# Nanobody mutants against an OmpR/PhoB-type domain

The target is an OmpR/PhoB-type domain-containing protein from Chloroflexota.

Target sequence: MNINELDLLQSLMQQLGAVIAYSRLKQKAWGDTVVTDAAVHMAIRRLHKKLNCSNRKVRLIRDHRGIGYSLSIP

Starting nanobody, numbered sequentially along the chain: QVQLQESGGGLVQAGGSLRLSCAASGSIDDDGIVTWYRQAPGKQREWVATMFSEDFMVYASSVEGRFTLSRDNAKNTVYLQMNSLKPEDTAVYYCNLNQNTGEYWGQGTQVTVSS

Folding the sequences together gives this model.
């Protein structure tokens, strides 16, 4: 798990169920480093894969297209 | 059916430490998710920390660097080591286990941090 994936997970866990905007996720995980939406989507995809390997019952991260991501734990 | 029992809460001075235990009556699966929540009076329940596996833990920013999760599989117990405690850490702490057999909650343990 790299630091960007951990920062994204922390951000989503702190507001479980809430949609966190792409821009806020970029700021939280990469700070002032300019990254694309694609970089966020890639990092979320890797994080989701690790979460599914850890617990297959957990449907954790939802993409709210054009807005952001949310995380829920069932 | 798994039953969870939290213990280790109490009254402590600011700057002190406590170790909370979440003991399960049966096995915690390797992929069992253990989460600590806390709730202060008049506030909504707050996420504190989650162990997705022994090597995969995440903490709320308010407790990162001060709280540490660990696990003793022989005792079916997850620990929350709480260091450098602050009055704002005062709350009832709840353990939650989510695994293939279901979701389980403990009854909570009170932590009170005085200044």
């Amino acid at each position: 798990m790299n630091i960007n994936e951990l920062d994204l997970l922390q951000s989503l866990m702190q507001q479980l169920g809430a949609v966190i905007a792409y821009s806020r996720l970029k700021q939280k995980a990469w700070g002032d480093t300019v990254v694309t939406d694609a970089a966020v989507h890639m990092a979320i995809r890797r994080l989701h894969k690790k979460l599914n390997c850890s617990n297959r019952k957990v449907r954790l991260i939802r993409d709210h297209r054009g807005i952001g991501y949310s995380l829920s734990i069932p | 059916q798994v039953q969870l029992q939290e213990s280790g809460g109490g009254l402590v001075q600011a700057g002190g430490s406590l170790r909370l235990s979440c003991a399960a009556s049966g096995s915690i699966d390797d992929d069992g998710i253990v989460t600590w929540y806390r709730q202060a009076p008049g506030k909504q329940r707050e996420w504190v920390a989650t162990m997705f596996s022994e090597d995969f833990m995440v903490y709320a920013s308010s407790v990162e660097g001060r709280f540490t999760l660990s696990r003793d599989n022989a005792k079916n117990t997850v620990y929350l080591q709480m260091n450098s405690l602050k009055p704002e850490d005062t709350a009832v702490y709840y353990c939650n286990l989510n695994q293939n057999t279901g979701e389980y909650w403990g009854q909570g343990t009170q932590v009170t941090v005085s200044s």

All structures and binding outcomes here are computed predictions, not experimental measurements.

## Asp30Ser/Phe52Trp/Phe56Ile

This mutant is a far better predicted binder and becomes the baseline. In CDR2, Phe52 touches only target Leu9 and Leu51, while Trp52 also reaches Met13, Leu60, Leu71 and Ile73. Ile56 keeps target Met1 and Lys50 but gives up Leu9 and Leu51, and CDR1 position 30 has no stable contact either way. The larger indole plausibly fills a hydrophobic pocket, though no change is tested alone.

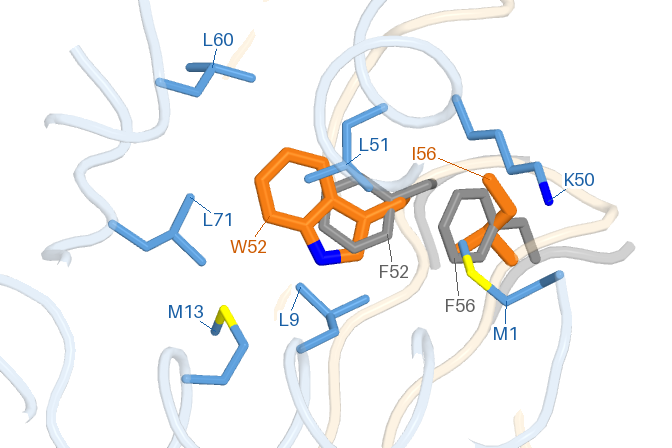
Phe52Trp and Phe56Ile near target Leu9, Met13 and Leu51, with old side chains gray, new ones orange and target residues blue. Only one of the repeated predictions is pictured each time, with dashes for its possible hydrogen bonds; the text counts only contacts that most of the models share.

## Val58Leu/Asn100Pro

Predicted affinity falls sharply, and no reliable complex is modelled. Baseline Val58 in CDR2 rests against target Leu9 and Gln10, where leucine may fit badly. Asn100 has no lasting contact, but proline could distort CDR3.

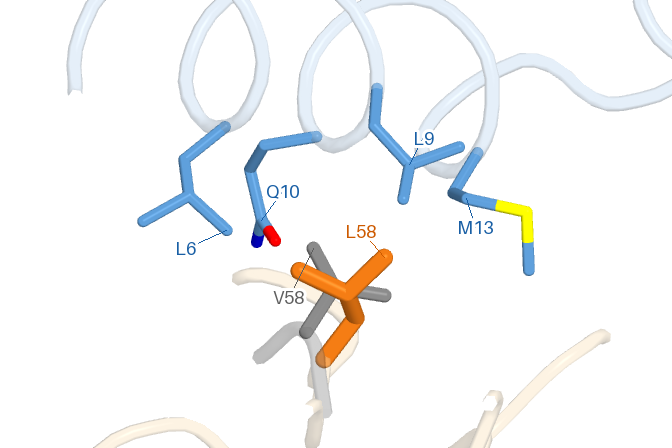
Val58Leu beside target Leu6, Leu9, Gln10 and Met13.

## Ile56Val

This change is predicted to be helpful and is kept. Val56 retains target Met1 and loses Lys50. Meanwhile, binder Ser30 gains a backbone hydrogen bond to target Asn52, and binder Asp31 gains a backbone hydrogen bond and a salt bridge to target Arg56. The trimmed side chain may let CDR1 settle closer.

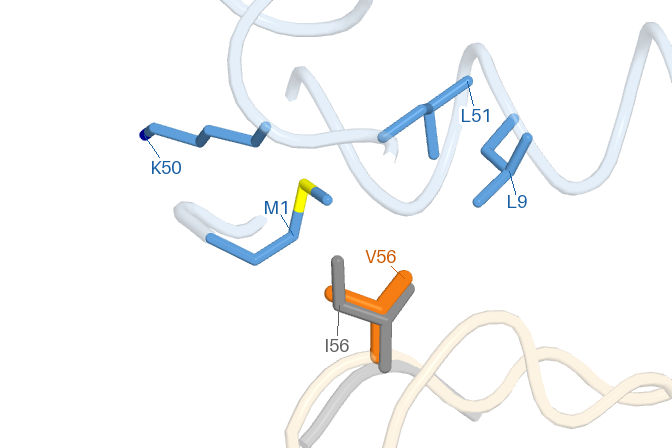
Ile56Val beside target Met1, Leu9, Lys50 and Leu51.

## Val58Leu/Asn98Gly/Asn100Glu

The mutant is a much poorer predicted binder, with no dependable placement. In the baseline's CDR3, Asn98 hydrogen-bonds to target Arg56 and the Pro74 backbone and lies against Ile73, while Asn100 grazes Asn55 and Arg56. Glycine removes the Asn98 amide, but leucine also again replaces Val58 on the target's first helix, so the cause is unresolved.

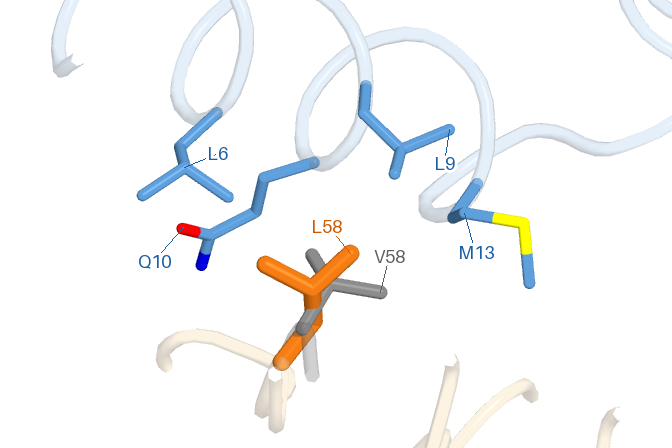
Val58Leu against target Leu6, Leu9, Gln10 and Met13.

## Asp31Phe/Thr50Phe/Gln99Met

These changes are predicted to be very harmful, leaving the binding mode uncertain. Phe31 cannot form the salt bridge to target Arg56, and a ring replacing CDR2 Thr50 may crowd target Met13. Binder Gln99 only brushes target Arg56, so it has little contact to lose.

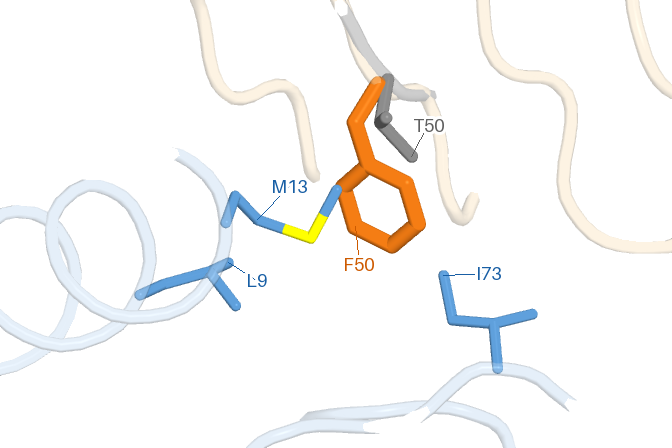
Thr50Phe, overlaid on the baseline pose, near target Leu9, Met13 and Ile73.

## Thr50Ser/Ser53Ala

Predicted affinity rises, making this the new baseline. Ser50 has less contact with target Met13 than threonine does, while CDR2 Ala53 meets target Leu51, which serine does not steadily touch. Framework Trp47 also gains target Gln10. A methyl group suits the leucine, and the smaller Ser50 may ease the fit, but their contributions cannot be separated.

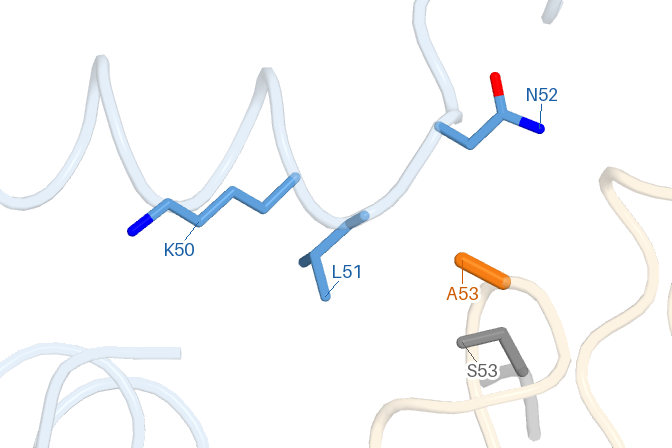
Ser53Ala near target Lys50, Leu51 and Asn52.

## Ala53Ser/Val56Phe/Asn100Asp

This mutant is a far poorer predicted binder and has no convincing pose. It returns a hydroxyl to the spot facing target Leu51, puts a ring beside target Met1, and replaces Asn100, which now leans on target Arg56. Crowding or lost nonpolar contact could contribute, and an acid near the arginine does not rescue the combination.

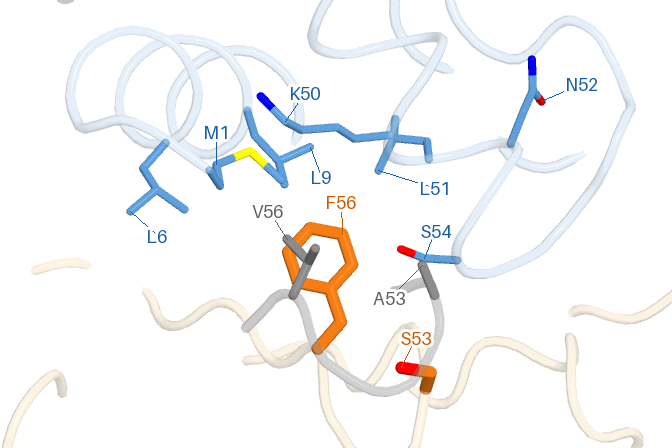
Val56Phe and Ala53Ser near target Met1, Leu9, Lys50 and Leu51.

## Met57Leu

The change is predicted to be harmless but no improvement, so the baseline stays. Either side chain at this CDR2 position only skims target Leu6, consistent with a peripheral role.

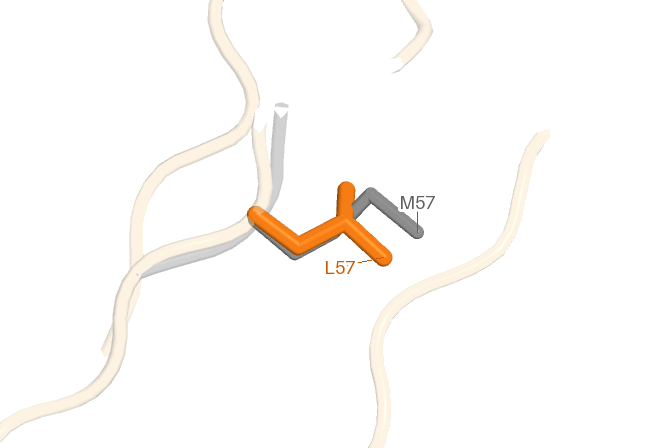
Met57Leu, with no target residue close enough to be drawn.

## Ile33Thr

Predicted affinity falls steeply with this one CDR1 change. Ile33 sits against target Ile73, which the smaller, polar threonine hardly reaches. Binder Ser30 also loses its backbone hydrogen bond to target Asn52, and binder Asp31 its salt bridge to target Arg56. This suggests that the hydrophobic contact positions the whole loop.

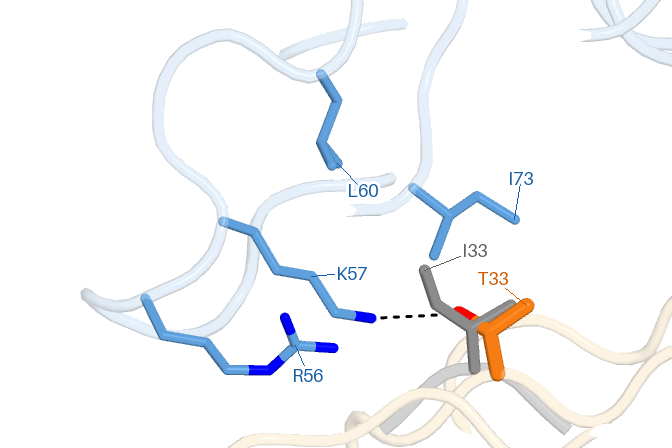
Ile33Thr near target Arg56, Lys57, Leu60 and Ile73.

## Glu54Ile/Val56Ile/Met57Leu

The mutant is a better predicted binder and takes over as the baseline. Ile56 adds target Lys50 and Leu51 to the Met1 contact. CDR2 position 54 makes no stable contact before or after, and Leu57 still only skims target Leu6. The extra packing may help, but valine was favored earlier, so either the surroundings now suit isoleucine or Glu54Ile acts in a way the contacts do not show.

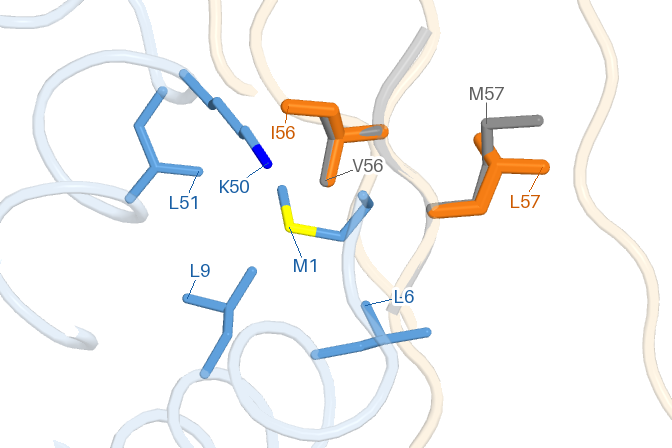
Val56Ile and Met57Leu with target Met1, Leu6, Leu9, Lys50 and Leu51.

## Ile56Trp/Asn100Asp

This pair is predicted to be strongly harmful, and the complex cannot be placed reliably. Tryptophan may be too bulky for the spot Ile56 occupies against target Met1, Lys50 and Leu51. However, both mutants that introduce a ring here also carry Asp100, which could itself upset the contact with target Arg56.

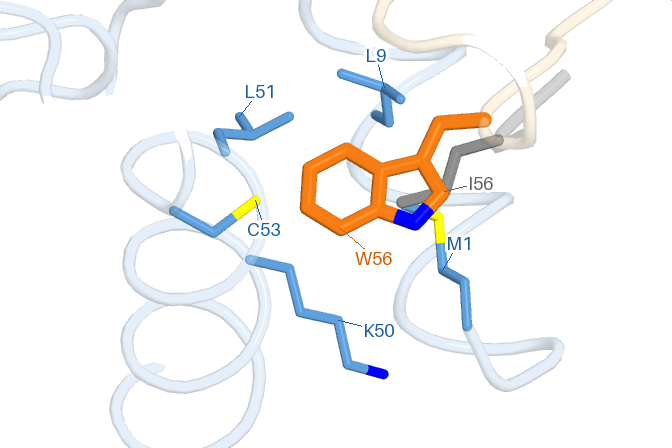
Ile56Trp near target Met1, Leu9, Lys50 and Leu51.

## Ser30Thr/Leu57Val

Predicted affinity falls a long way despite the conservative chemistry. Ser30 hydrogen-bonds to target Asn52 through backbone and side chain, whereas Thr30 merely grazes target Ser54. Val57 loses the faint contact with target Leu6, and binder Ala53 leaves target Leu51. Branching at either position may shift the loops.

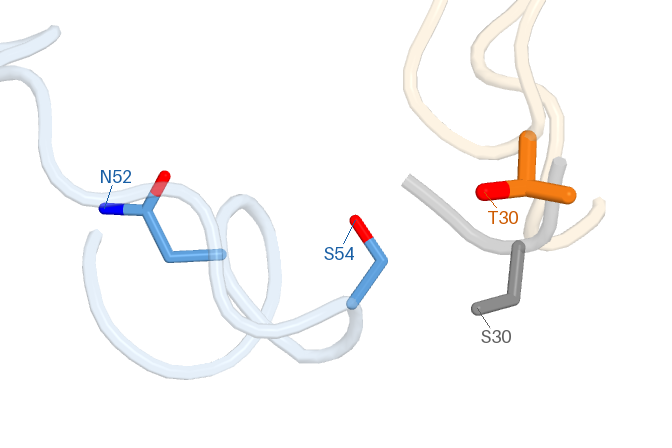
Ser30Thr beside target Asn52 and Ser54.

## Ser30Arg/Asp31Lys

The result is a much poorer predicted binder. Arg30 loses the bonds to target Asn52. Lys31 touches target Cys53 and Asn55, hydrogen-bonding to the latter, but gives up both links to Arg56, and binder Ala53 again leaves target Leu51. Two positive charges probably sit badly against this arginine-bearing loop.

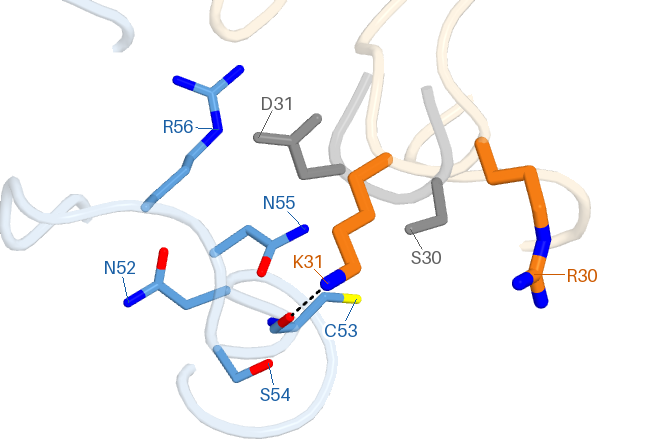
Asp31Lys and Ser30Arg along the target loop from Asn52 to Arg56.

## Asp31Arg/Ala53Gly/Leu57Val

The combination is predicted to be very harmful and yields no trustworthy pose. Arg31 would place a like charge near target Arg56, and Gly53 lacks the methyl that meets target Leu51. Val57 replaces a residue with only marginal contact, though it could still alter CDR2.

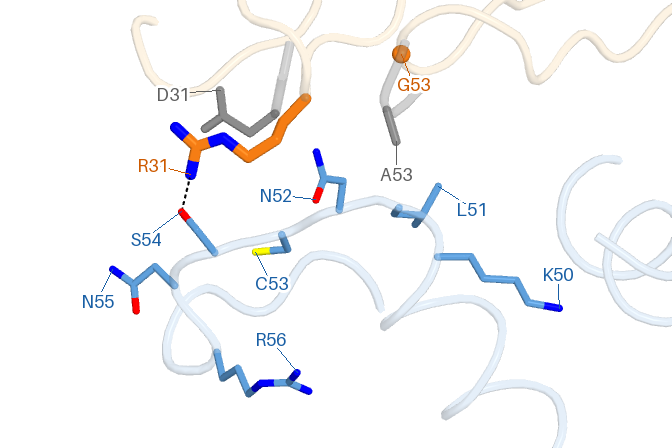
Asp31Arg and Ala53Gly near target Leu51, Asn55 and Arg56.

## Val58Ile/Tyr59Leu

Predicted affinity falls sharply, with no well-defined complex. Val58's place against target Leu9 and Gln10 may not admit even one more carbon. Binder Tyr59 bonds to target Gln10 through its backbone, so leucine could keep that bond in principle, but losing the ring may disturb the local fold.

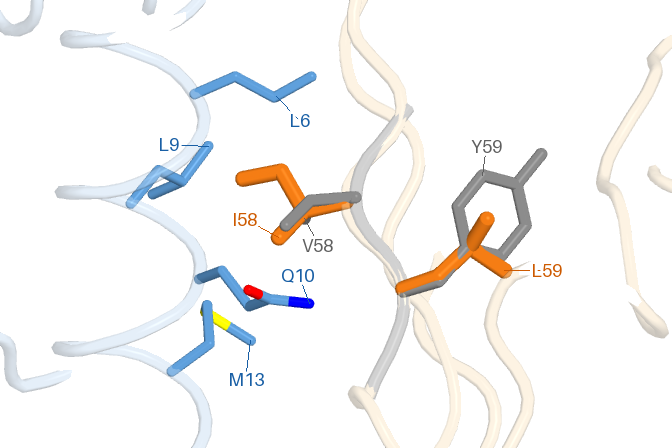
Val58Ile and Tyr59Leu, overlaid on the baseline pose, near target Leu6, Leu9, Gln10 and Met13.

## Asp31Glu/Ala53Gly/Leu57Thr

This mutant is a far poorer predicted binder, and its pose shifts. Glu31 keeps the charge but only brushes target Arg56, Gly53 trades target Leu51 for a slight touch on Arg56, and Thr57 has no stable contact. Binder Ile33 gains target Met13 and Leu16, and binder Trp52 gains a backbone hydrogen bond to Arg56. However, binder Ser30, Trp47 and Trp52 lose their links to target Asn52, Met13 and Ile73, respectively. Side-chain length may matter at position 31, although the other changes could drive the shift.

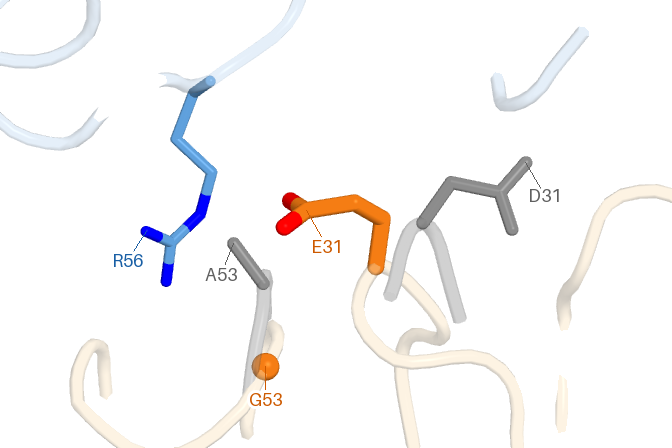
Asp31Glu and Ala53Gly near target Arg56, with the baseline binder overlaid on the new pose.

## What the predictions favor

The best design carries Asp30Ser/Thr50Ser/Phe52Trp/Ser53Ala/Glu54Ile/Phe56Ile/Met57Leu. It is a far better predicted binder than the start, with a confidently modelled interface.

Final sequence: QVQLQESGGGLVQAGGSLRLSCAASGSIDSDGIVTWYRQAPGKQREWVASMWAIDILVYASSVEGRFTLSRDNAKNTVYLQMNSLKPEDTAVYYCNLNQNTGEYWGQGTQVTVSS

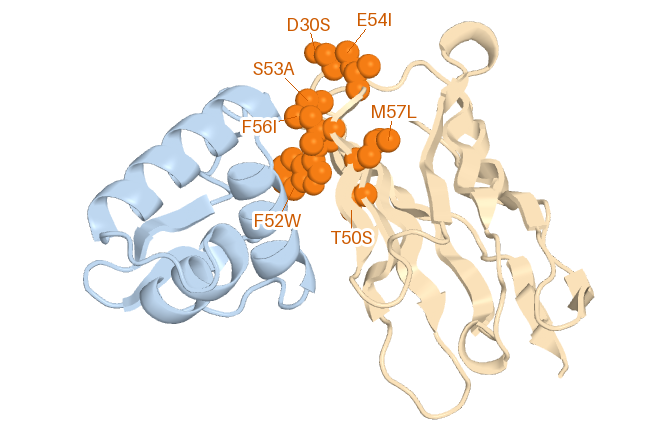
The final complex, with the target pale blue, the binder pale orange and side chains that differ from the start as orange spheres.

The predictions favor a large aromatic at binder position 52, where tryptophan spans target Leu9, Met13, Leu51, Leu60, Leu71 and Ile73. Around it they favor compact side chains: Ser50, Ala53 against target Leu51, isoleucine or valine at 56, and Val58 against target Leu9 and Gln10. Binder Ile33 supplies a hydrophobic contact with target Ile73, the one contact whose importance a large single-change loss supports.

The target's Asn52 to Arg56 loop is best met by short polar binder residues: Ser30 for hydrogen bonds, Asp31 for the salt bridge, and Asn98 and Asn100 beside Arg56. Binder Trp47, Tyr59, Ser61 and Glu64 hold the target helix around Gln10 to Gln14, although only Tyr59 among them is varied.

The predictions disfavor threonine at binder position 33. Less certainly, since these changes come in groups, they argue against positive charge or extra length at 30 and 31, rings at 50 and 56, glycine at 53, β-branching at 57, larger residues at 58, and replacing Asn98 or Asn100.